# Shaping a minibinder against ribosomal RNA large subunit methyltransferase H

The target, from Acidobacteriota and possibly one domain of the enzyme: MARAFHVVWAGRHQRSTWDALCDGYRRRIARYAAIHDRPVKARGGGDVKSRRRAEGKALRAALPDPCFTIALDRRGTSLSSAALARRLDRLQTTWPHPIAFLIGSDVGLDPPLVEEARMVLSFGPLTLAHELARLTLYEQLYRSLSITRGINYHRPSL

The starting minibinder, 79 residues long: GITFEELRERLKALKEAAPNDENLQEEVEAALAQVEKLMEAGGSSDSSDDDSEYQSEFHLELLEKVLDELEKILEKKNQ

Predicted starting complex, target first:
Amino acid sequence: MARAFHVVWAGRHQRSTWDALCDGYRRRIARYAAIHDRPVKARGGGDVKSRRRAEGKALRAALPDPCFTIALDRRGTSLSSAALARRLDRLQTTWPHPIAFLIGSDVGLDPPLVEEARMVLSFGPLTLAHELARLTLYEQLYRSLSITRGINYHRPSL
Amino acid sequence: GITFEELRERLKALKEAAPNDENLQEEVEAALAQVEKLMEAGGSSDSSDDDSEYQSEFHLELLEKVLDELEKILEKKNQ
């Protein structure tokens, strides 16, 4: 049985185009792996540090216990789609618990949460809106499964 | 494929076409802000040019999907 993926994220949870696209990829992923979308709500004070801390607490509370945590942060490790697919495949065969991705809101992830993560993943050096970061993660998870399972999912135009 | 300039212009057109739709405005503004940021940063990375260009092109494709969905929403509201 493949280990479940959890996408645990902070931000406004509303019906949106971003949510619809993410759900499309989630449903495709669900054919091959258990996957759970876990939005969290947190209200901090009016400043960035207070919001970040409150969100970090909510994100931590939503994690499965135990799990392998992967924090998304532009300063983390950048991997090609093939390298990410291999890394996730190895985790699913060697790690006995769920794999959880952490995505911050517009204020970013609380630094202690990033420091505690077993891996910090980057989708490039460019700053991404948190909605695009989540969409990117879902697309890359599906692409990773496509690579490891031999699913026909073509690169755009070569 | 679509360029960032074309994506920006189509998003601006959506913004102007539905000025009273607060939800659509919010989503278009979020997408437009991201496009502007990627355009500004596109040539300034000190990392490999190939890596930066690949990441930008990948995100361009995802943002085009967002644009397509937003255009569908507007089309449904007009008809």
């Amino acid at each position: 049985m493949a280990r479940a993926f959890h996408v645990v994220w902070a931000g406004r949870h509303q019906r949106s185009t971003w949510d619809a696209l993410c759900d499309g990829y989630r449903r495709r992923i669900a054919r091959y792996a258990a996957i759970h979308d876990r939005p969290v709500k947190a209200r901090g004070g009016g400043d960035v540090k207070s919001r970040r801390r409150a969100e970090g607490k909510a994100l931590r509370a939503a994690l499965p216990d135990p799990c392998f945590t992967i924090a998304l942060d532009r300063r983390g490790t950048s991997l090609s789609s093939a390298a990410l697919a291999r890394r996730l495949d190895r985790l699913q065969t060697t790690w006995p618990h769920p794999i959880a991705f952490l995505i911050g809101s517009d204020v970013g992830l609380d630094p202690p949460l990033v420091e505690e993560a077993r891996m910090v993943l980057s989708f490039g050096p460019l700053t991404l809106a948190h909605e695009l970061a989540r969409l990117t993660l879902y697309e890359q998870l599906y692409r990773s499964l496509s690579i490891t399972r031999g699913i026909n999912y073509h690169r755009p135009s070569l | 494929g679509i360029t960032f300039e074309e994506l920006r212009e189509r998003l601006k057109a959506l913004k102007e076409a539905a000025p009273n739709d607060e939800n659509l405005q919010e989503e278009v503004e979020a997408a437009l802000a991201q496009v502007e940021k990627l355009m500004e940063a596109g040539g300034s990375s000190d990392s490999s040019d190939d890596d930066s260009e690949y990441q930008s092109e990948f995100h361009l494709e995802l943002l085009e999907k967002v644009l397509d969905e937003l255009e569908k929403i507007l089309e449904k509201k007009n008809q």

The site combines a helical stretch of the target carrying T17, W18 and L21, another carrying L132, L135, T136, E139 and Q140, and a loop running from F123 to A129. The binder meets it with helices 2 and 3. All structures and effects on binding described here come from computation, not experiment. Each trial starts from the best design so far and is compared with it, and only changes that rank higher are kept.

## Helix 2

What does the charge reversal K37E do? It leaves the ranking about the same. Lysine and glutamate both merely graze the target's T127, which suggests that charge matters little here.

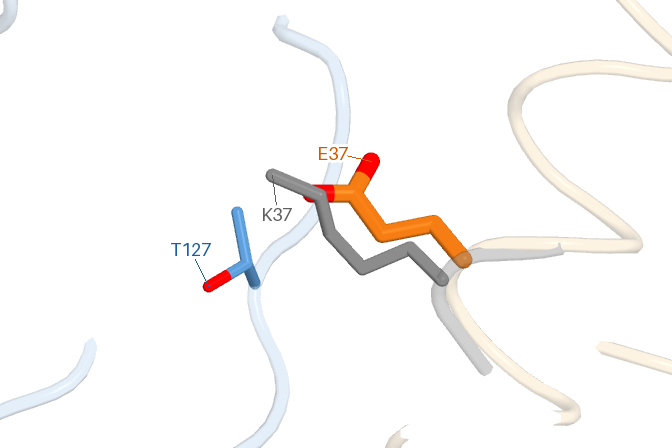
K37E beside target T127, with the old side chain gray, the new one orange and target residues blue. Only one of the repeated predictions is pictured each time, with dashes for its possible hydrogen bonds; some don't hold up in repeat predictions, and the text doesn't count them.

How does A31E fare on the same helix? It ranks far lower. The alanine lies just within reach of the target's W18, and with glutamate the binder cannot be placed reliably. There is probably too little room beside that ring for a longer, charged side chain.

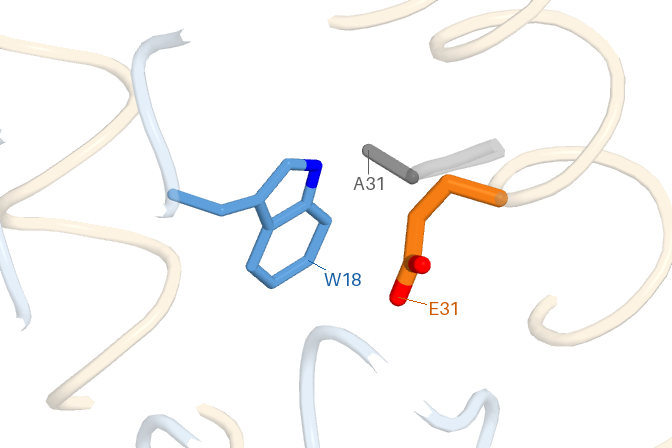
A31E near target W18, with the variant laid onto the earlier pose.

## The middle of helix 3

Does E61V make a difference? The change is predicted to be harmless, but no help. The glutamate has no consistent partner on the target, while valine meets the target's S157 and L158. A new contact does not necessarily make a better design.

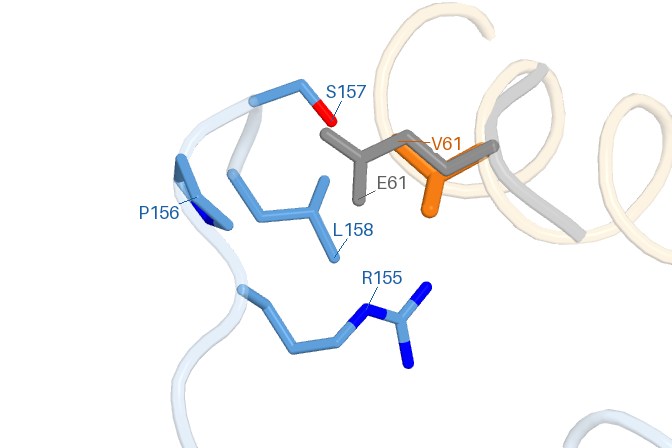
E61V with target R155, P156, S157 and L158.

What happens when Q55R, E61Y and L63S come together? The design ranks far lower, and its position on the target becomes uncertain. Beforehand, Q55 rests against target F123 and G124, E61 has no stable contact, and L63 covers target W18 and L132. Trading that leucine for a small polar serine is a plausible cause, but this trial cannot separate the changes.

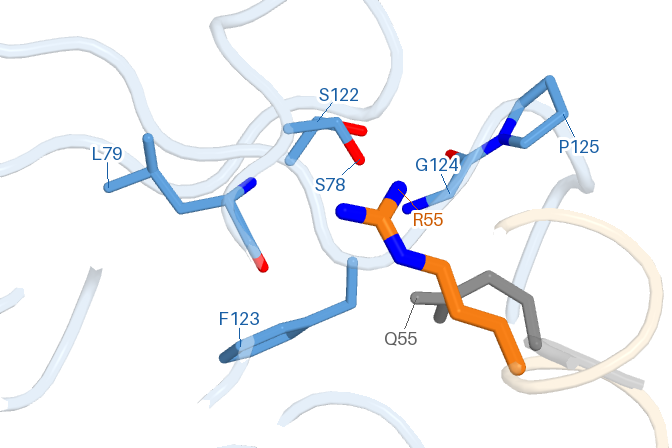
Q55R near target S122, F123 and G124, with the variant laid onto the earlier pose.

What about an aromatic ring, through L62F? This is predicted to be very harmful. The leucine nestles among the target's L132, L135, T136 and E139, whereas the variant yields no trustworthy model of the complex. Phenylalanine is also hydrophobic, so its bulk and rigid shape are the likely problem.

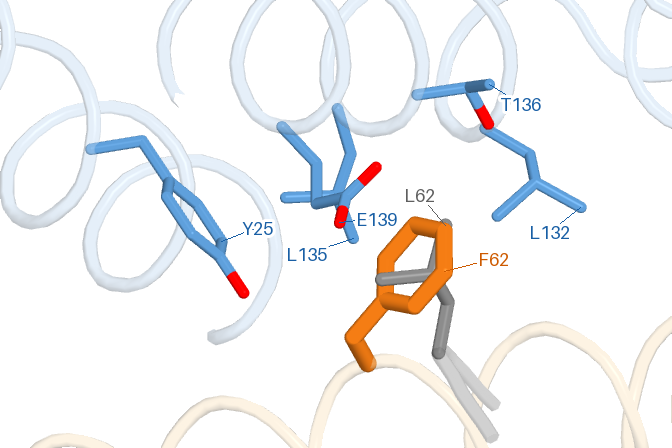
L62F among target Y25, L132, L135, T136 and E139.

How does Q55M compare? It ranks higher and is carried forward. Glutamine touches the target's F123 and G124, and methionine keeps only F123, but its nonpolar chain probably suits that ring better. Other contacts adjust: binder K37 gains a hydrogen bond to the backbone of target T127, and binder Y54 reaches target S80. Binder F58 trades target T136 and E139 for R143, while binder L62 loses target L132.

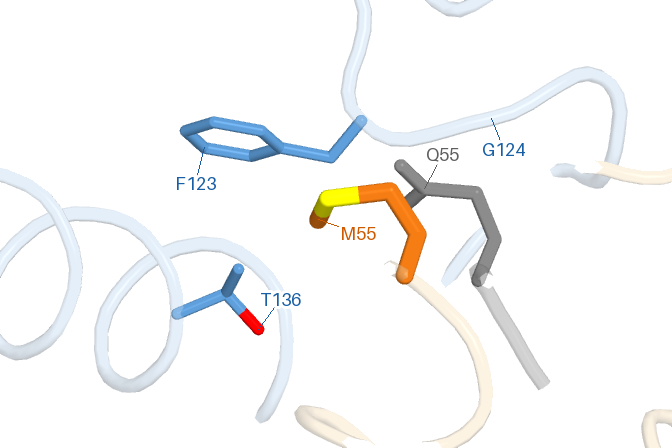
Q55M with target F123, G124 and T136.

What follows from H59W? The design drops far below the best design so far. Histidine lies against the target's L128, L132 and T136, and hydrogen-bonds to T136 in the starting model. Tryptophan retains only L132. Although binder E27 gains target W18, binder Q34, A41 and M55 all lose contacts with the target's loop, as if the larger ring wedges the surfaces apart.

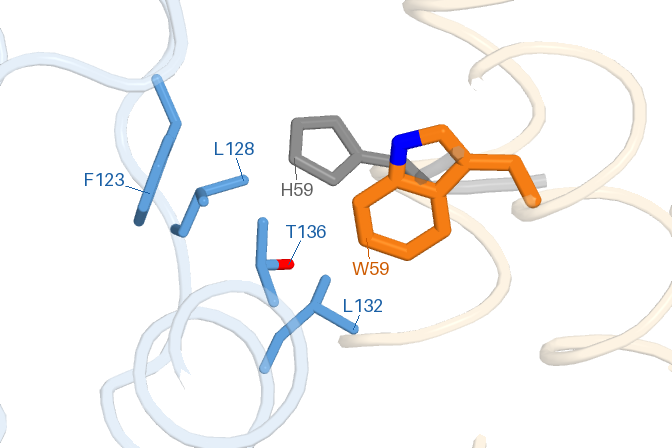
H59W with target F123, L128, L132 and T136.

How do E57L, L62I and K65E do as a set? They rank lower. Position 57 only skims the target, at R155 before and S157 after. Position 62 exchanges target Y25 for L132, and position 65 leaves target L21 to hydrogen-bond with Y25. Binder L63 also loses target W18. Poorer hydrophobic cover may outweigh the new bond, though no single change can be blamed.

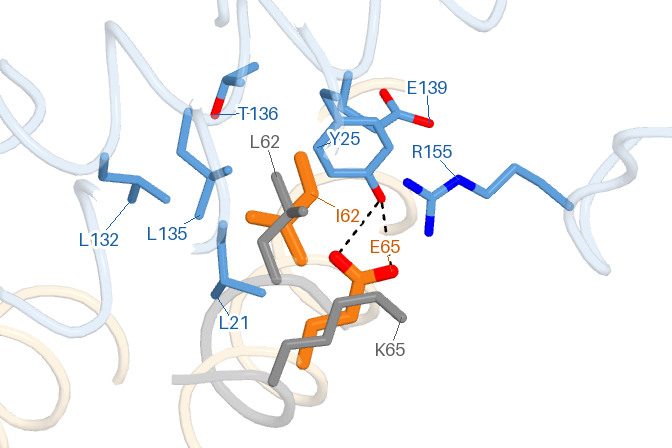
L62I and K65E with target residues including L21, Y25 and L132.

Does shortening a side chain with E61A matter? The ranking hardly moves. In the best design so far, E61 forms a salt bridge with the target's R155, while alanine only brushes target S157. The bridge seems to add little, as is common for charge pairs exposed to water.

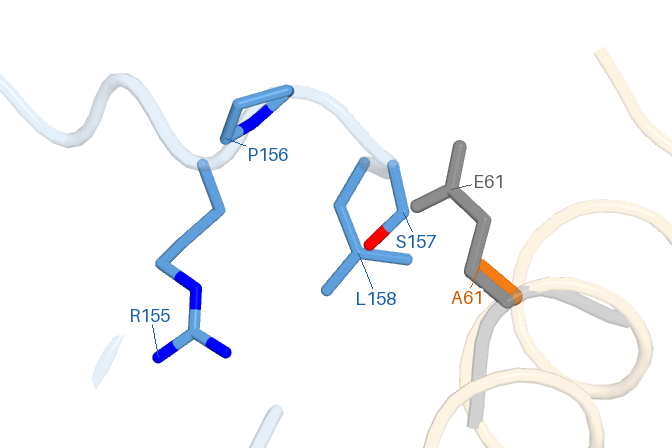
E61A with target R155, P156, S157 and L158.

## Helix 3 around the target's T17, W18 and L135

What does the isomer swap L63I bring? It is predicted to be harmful. Leucine spans the target's W18 and L132, but isoleucine reaches only L132. Binder L62 also moves from target Y25 to L132, and binder Y54 loses target S80. Branching closer to the backbone probably puts the bulk out of reach of W18.

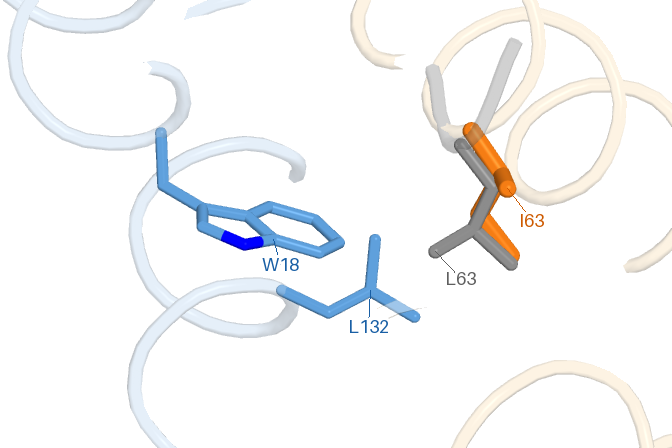
L63I with target W18 and L132.

Where does V66A land? It ranks far lower. Valine sits against the target's T17, W18 and L21, whereas alanine meets L135 in a shifted pose. Binder E27 loses its hydrogen bond to the backbone of target T17, and binder Y54 and L62 lose contacts too. The valine's bulk appears to hold the helix in register.

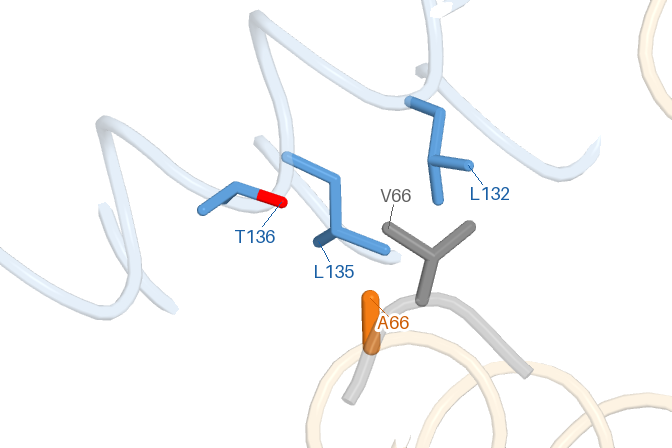
V66A near target L132, L135 and T136, with the old binder laid onto the new pose.

And L63V? The change is predicted to be very harmful. Like isoleucine, valine keeps target L132 but misses W18, with the same knock-on effects at binder Y54 and L62. The hydrogen bond from binder K37 to the backbone of target T127 also disappears. A still shorter side chain presumably leaves a larger gap.

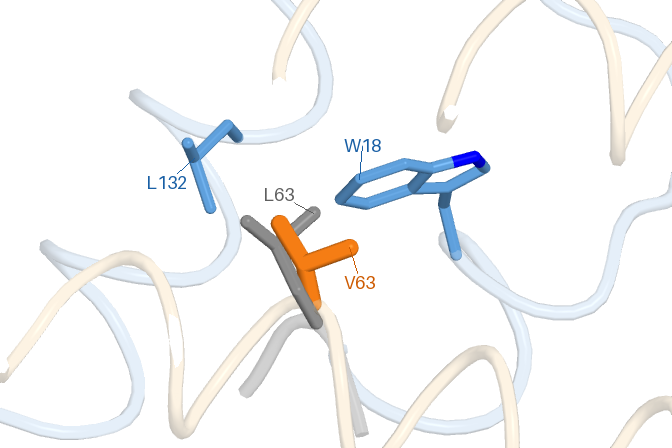
L63V with target W18 and L132.

How is a positive charge received in L62R? The variant ranks far lower. Leucine now contacts the target's Y25, L135, T136 and E139, and with arginine no dependable binding arrangement emerges. Despite the acidic E139 nearby, a long charged chain seems ill suited to this partly hydrophobic hollow.

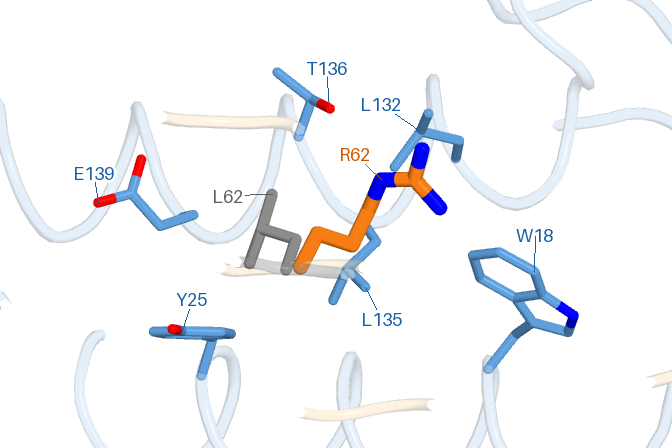
L62R near target Y25, L135, T136 and E139, with the variant laid onto the earlier pose.

What does L62I do on its own? It is predicted to be very harmful. Isoleucine keeps target L135 and gains L132, but gives up Y25, T136 and E139. Binder E27 and K37 lose hydrogen bonds to target T17 and T127, respectively. The fall is steeper than it is alongside E57L and K65E, so the cost of this altered branching apparently depends on its neighbours.

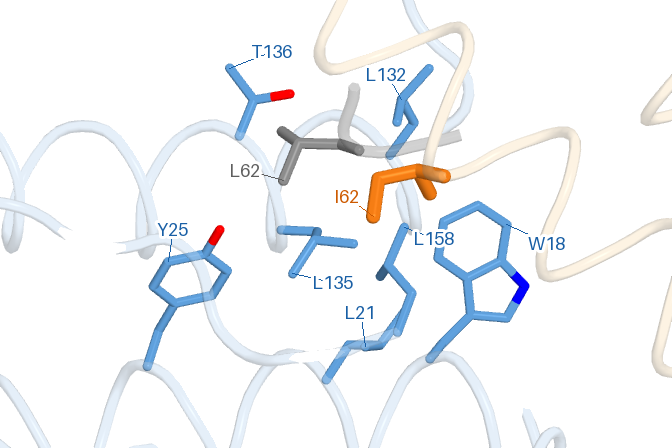
L62I with target residues including Y25, L132, L135 and T136.

Does I73N, late in helix 3, alter the picture? It comes out about level. Either side chain makes only glancing contact with the target's T17, and binder L70 gains a contact with that threonine. This peripheral position does not seem to need a hydrophobic residue.

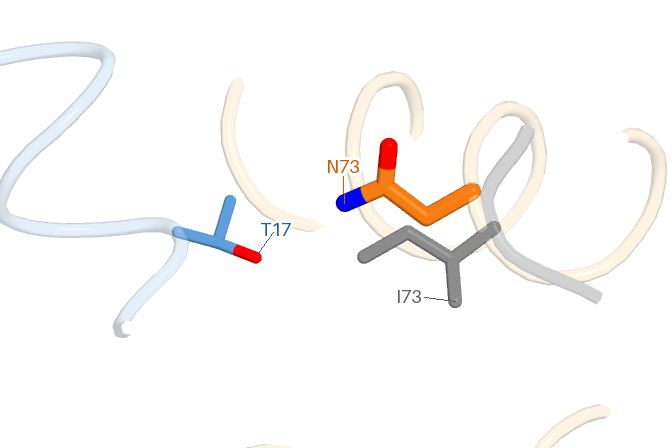
I73N beside target T17.

## The target's loops and neighbouring helices

What comes of D51Y, early in helix 3? It is predicted to be helpful and joins Q55M in the best design so far. Aspartate has no lasting contact, while tyrosine lies against the target's S78, L79, F123 and G124 and hydrogen-bonds to the backbones of L79 and S122. Binder E57 also reaches target L158. The gain plausibly comes from extending the interface with a broad ring that can also bond to backbone groups.

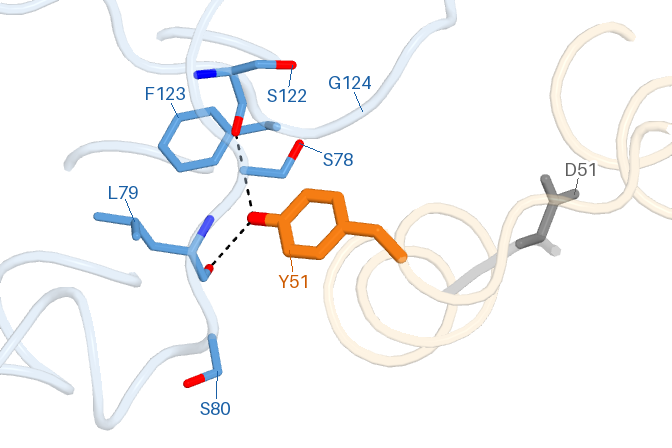
D51Y near target S78, L79, S122 and F123, with the old binder laid onto the new pose.

How do Q34I, F58L and L74Y perform together? They rank higher, and all are kept. On helix 2, Q34 touches target L128 and L132 and bonds to the backbone of A129, whereas isoleucine makes nonpolar contact with W18 and A129. Position 58 moves from target R143 and L158 to E139 and Q140, and position 74 makes no regular contact either way.

Binder Y54 leaves target S80 and gains a hydrogen bond to Q140, while binder K37 and Y51 lose their bonds to the backbones of target T127 and L79. A better fit at 34 or 58 may outweigh those losses, but the credit cannot be divided.

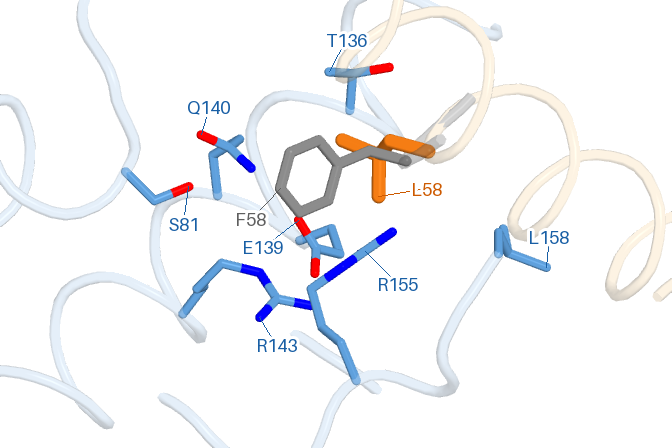
F58L with target residues including E139, Q140, R143 and L158.

What is the effect of L62A? The design ranks far lower. Of the target's Y25, L135, T136 and E139, all within leucine's reach, alanine touches only L135. It probably leaves a cavity in the middle of the interface.

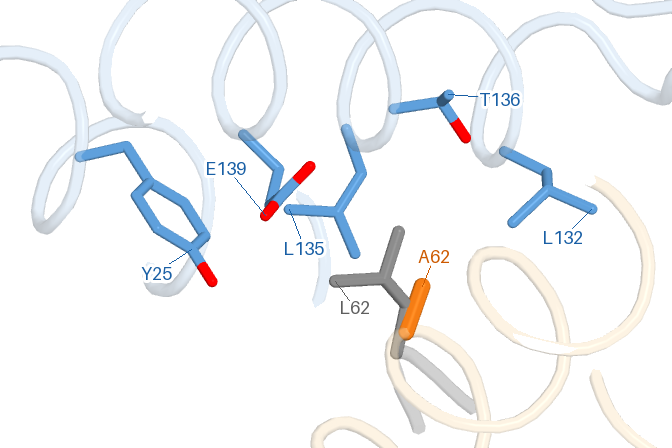
L62A among target Y25, L132, L135, T136 and E139.

How does L63D turn out? It is predicted to be very harmful. Leucine by now only grazes the target's W18, yet with aspartate the binder has no convincing placement. That faint contact does not explain so large a fall. A charge in hydrophobic surroundings, or aspartate's poor fit to helices, may be responsible.

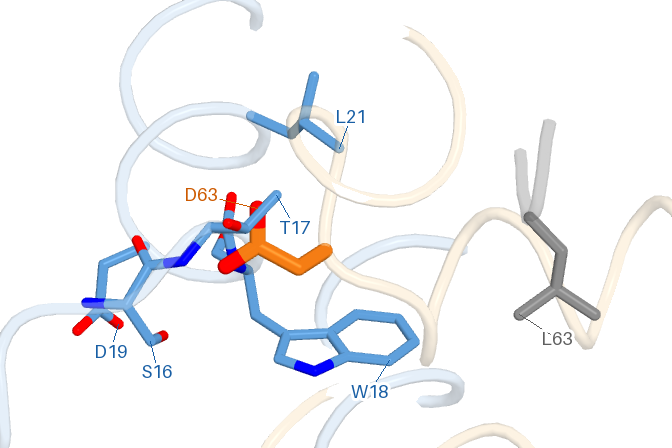
L63D near target T17, W18 and L21, with the variant laid onto the earlier pose.

## The interface as a whole

The best design overall carries Q34I, D51Y, Q55M, F58L and L74Y. It ranks far higher than the start, and its interface is predicted with confidence.

Its sequence: GITFEELRERLKALKEAAPNDENLQEEVEAALAIVEKLMEAGGSSDSSDDYSEYMSELHLELLEKVLDELEKIYEKKNQ

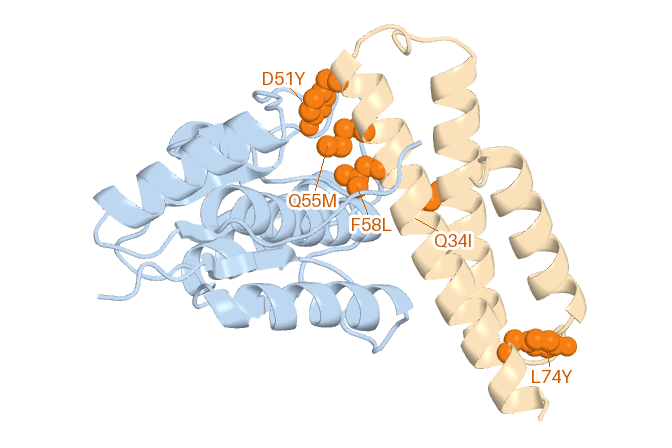
The final complex, with the target pale blue, the binder pale orange and side chains that differ from the start as orange spheres.

What does this target want from a binder? The predictions favor a closely fitted core on helix 3: histidine at 59 bonding to target T136, leucine at 62 among target Y25, L135, T136 and E139, leucine at 63 near target W18, and valine at 66 against target W18 and L21.

Around that core, they favor methionine at 55 against target F123 and tyrosine at 51 reaching the target's loops at L79 and S122. Isoleucine at 34 and leucine at 58 are supported only as a set with tyrosine at 74. Binder E27 keeps its hydrogen bonds to target T17 but is itself untested, and positions 37, 61 and 73 tolerate the changes tried.

The predictions argue against glutamate at 31, larger rings at 59 or 62, smaller side chains at 62, 63 or 66, and the charges tried at 62 and 63. At those two leucines even isoleucine ranks lower, which suggests that a side chain there needs a matching shape as well as hydrophobic character.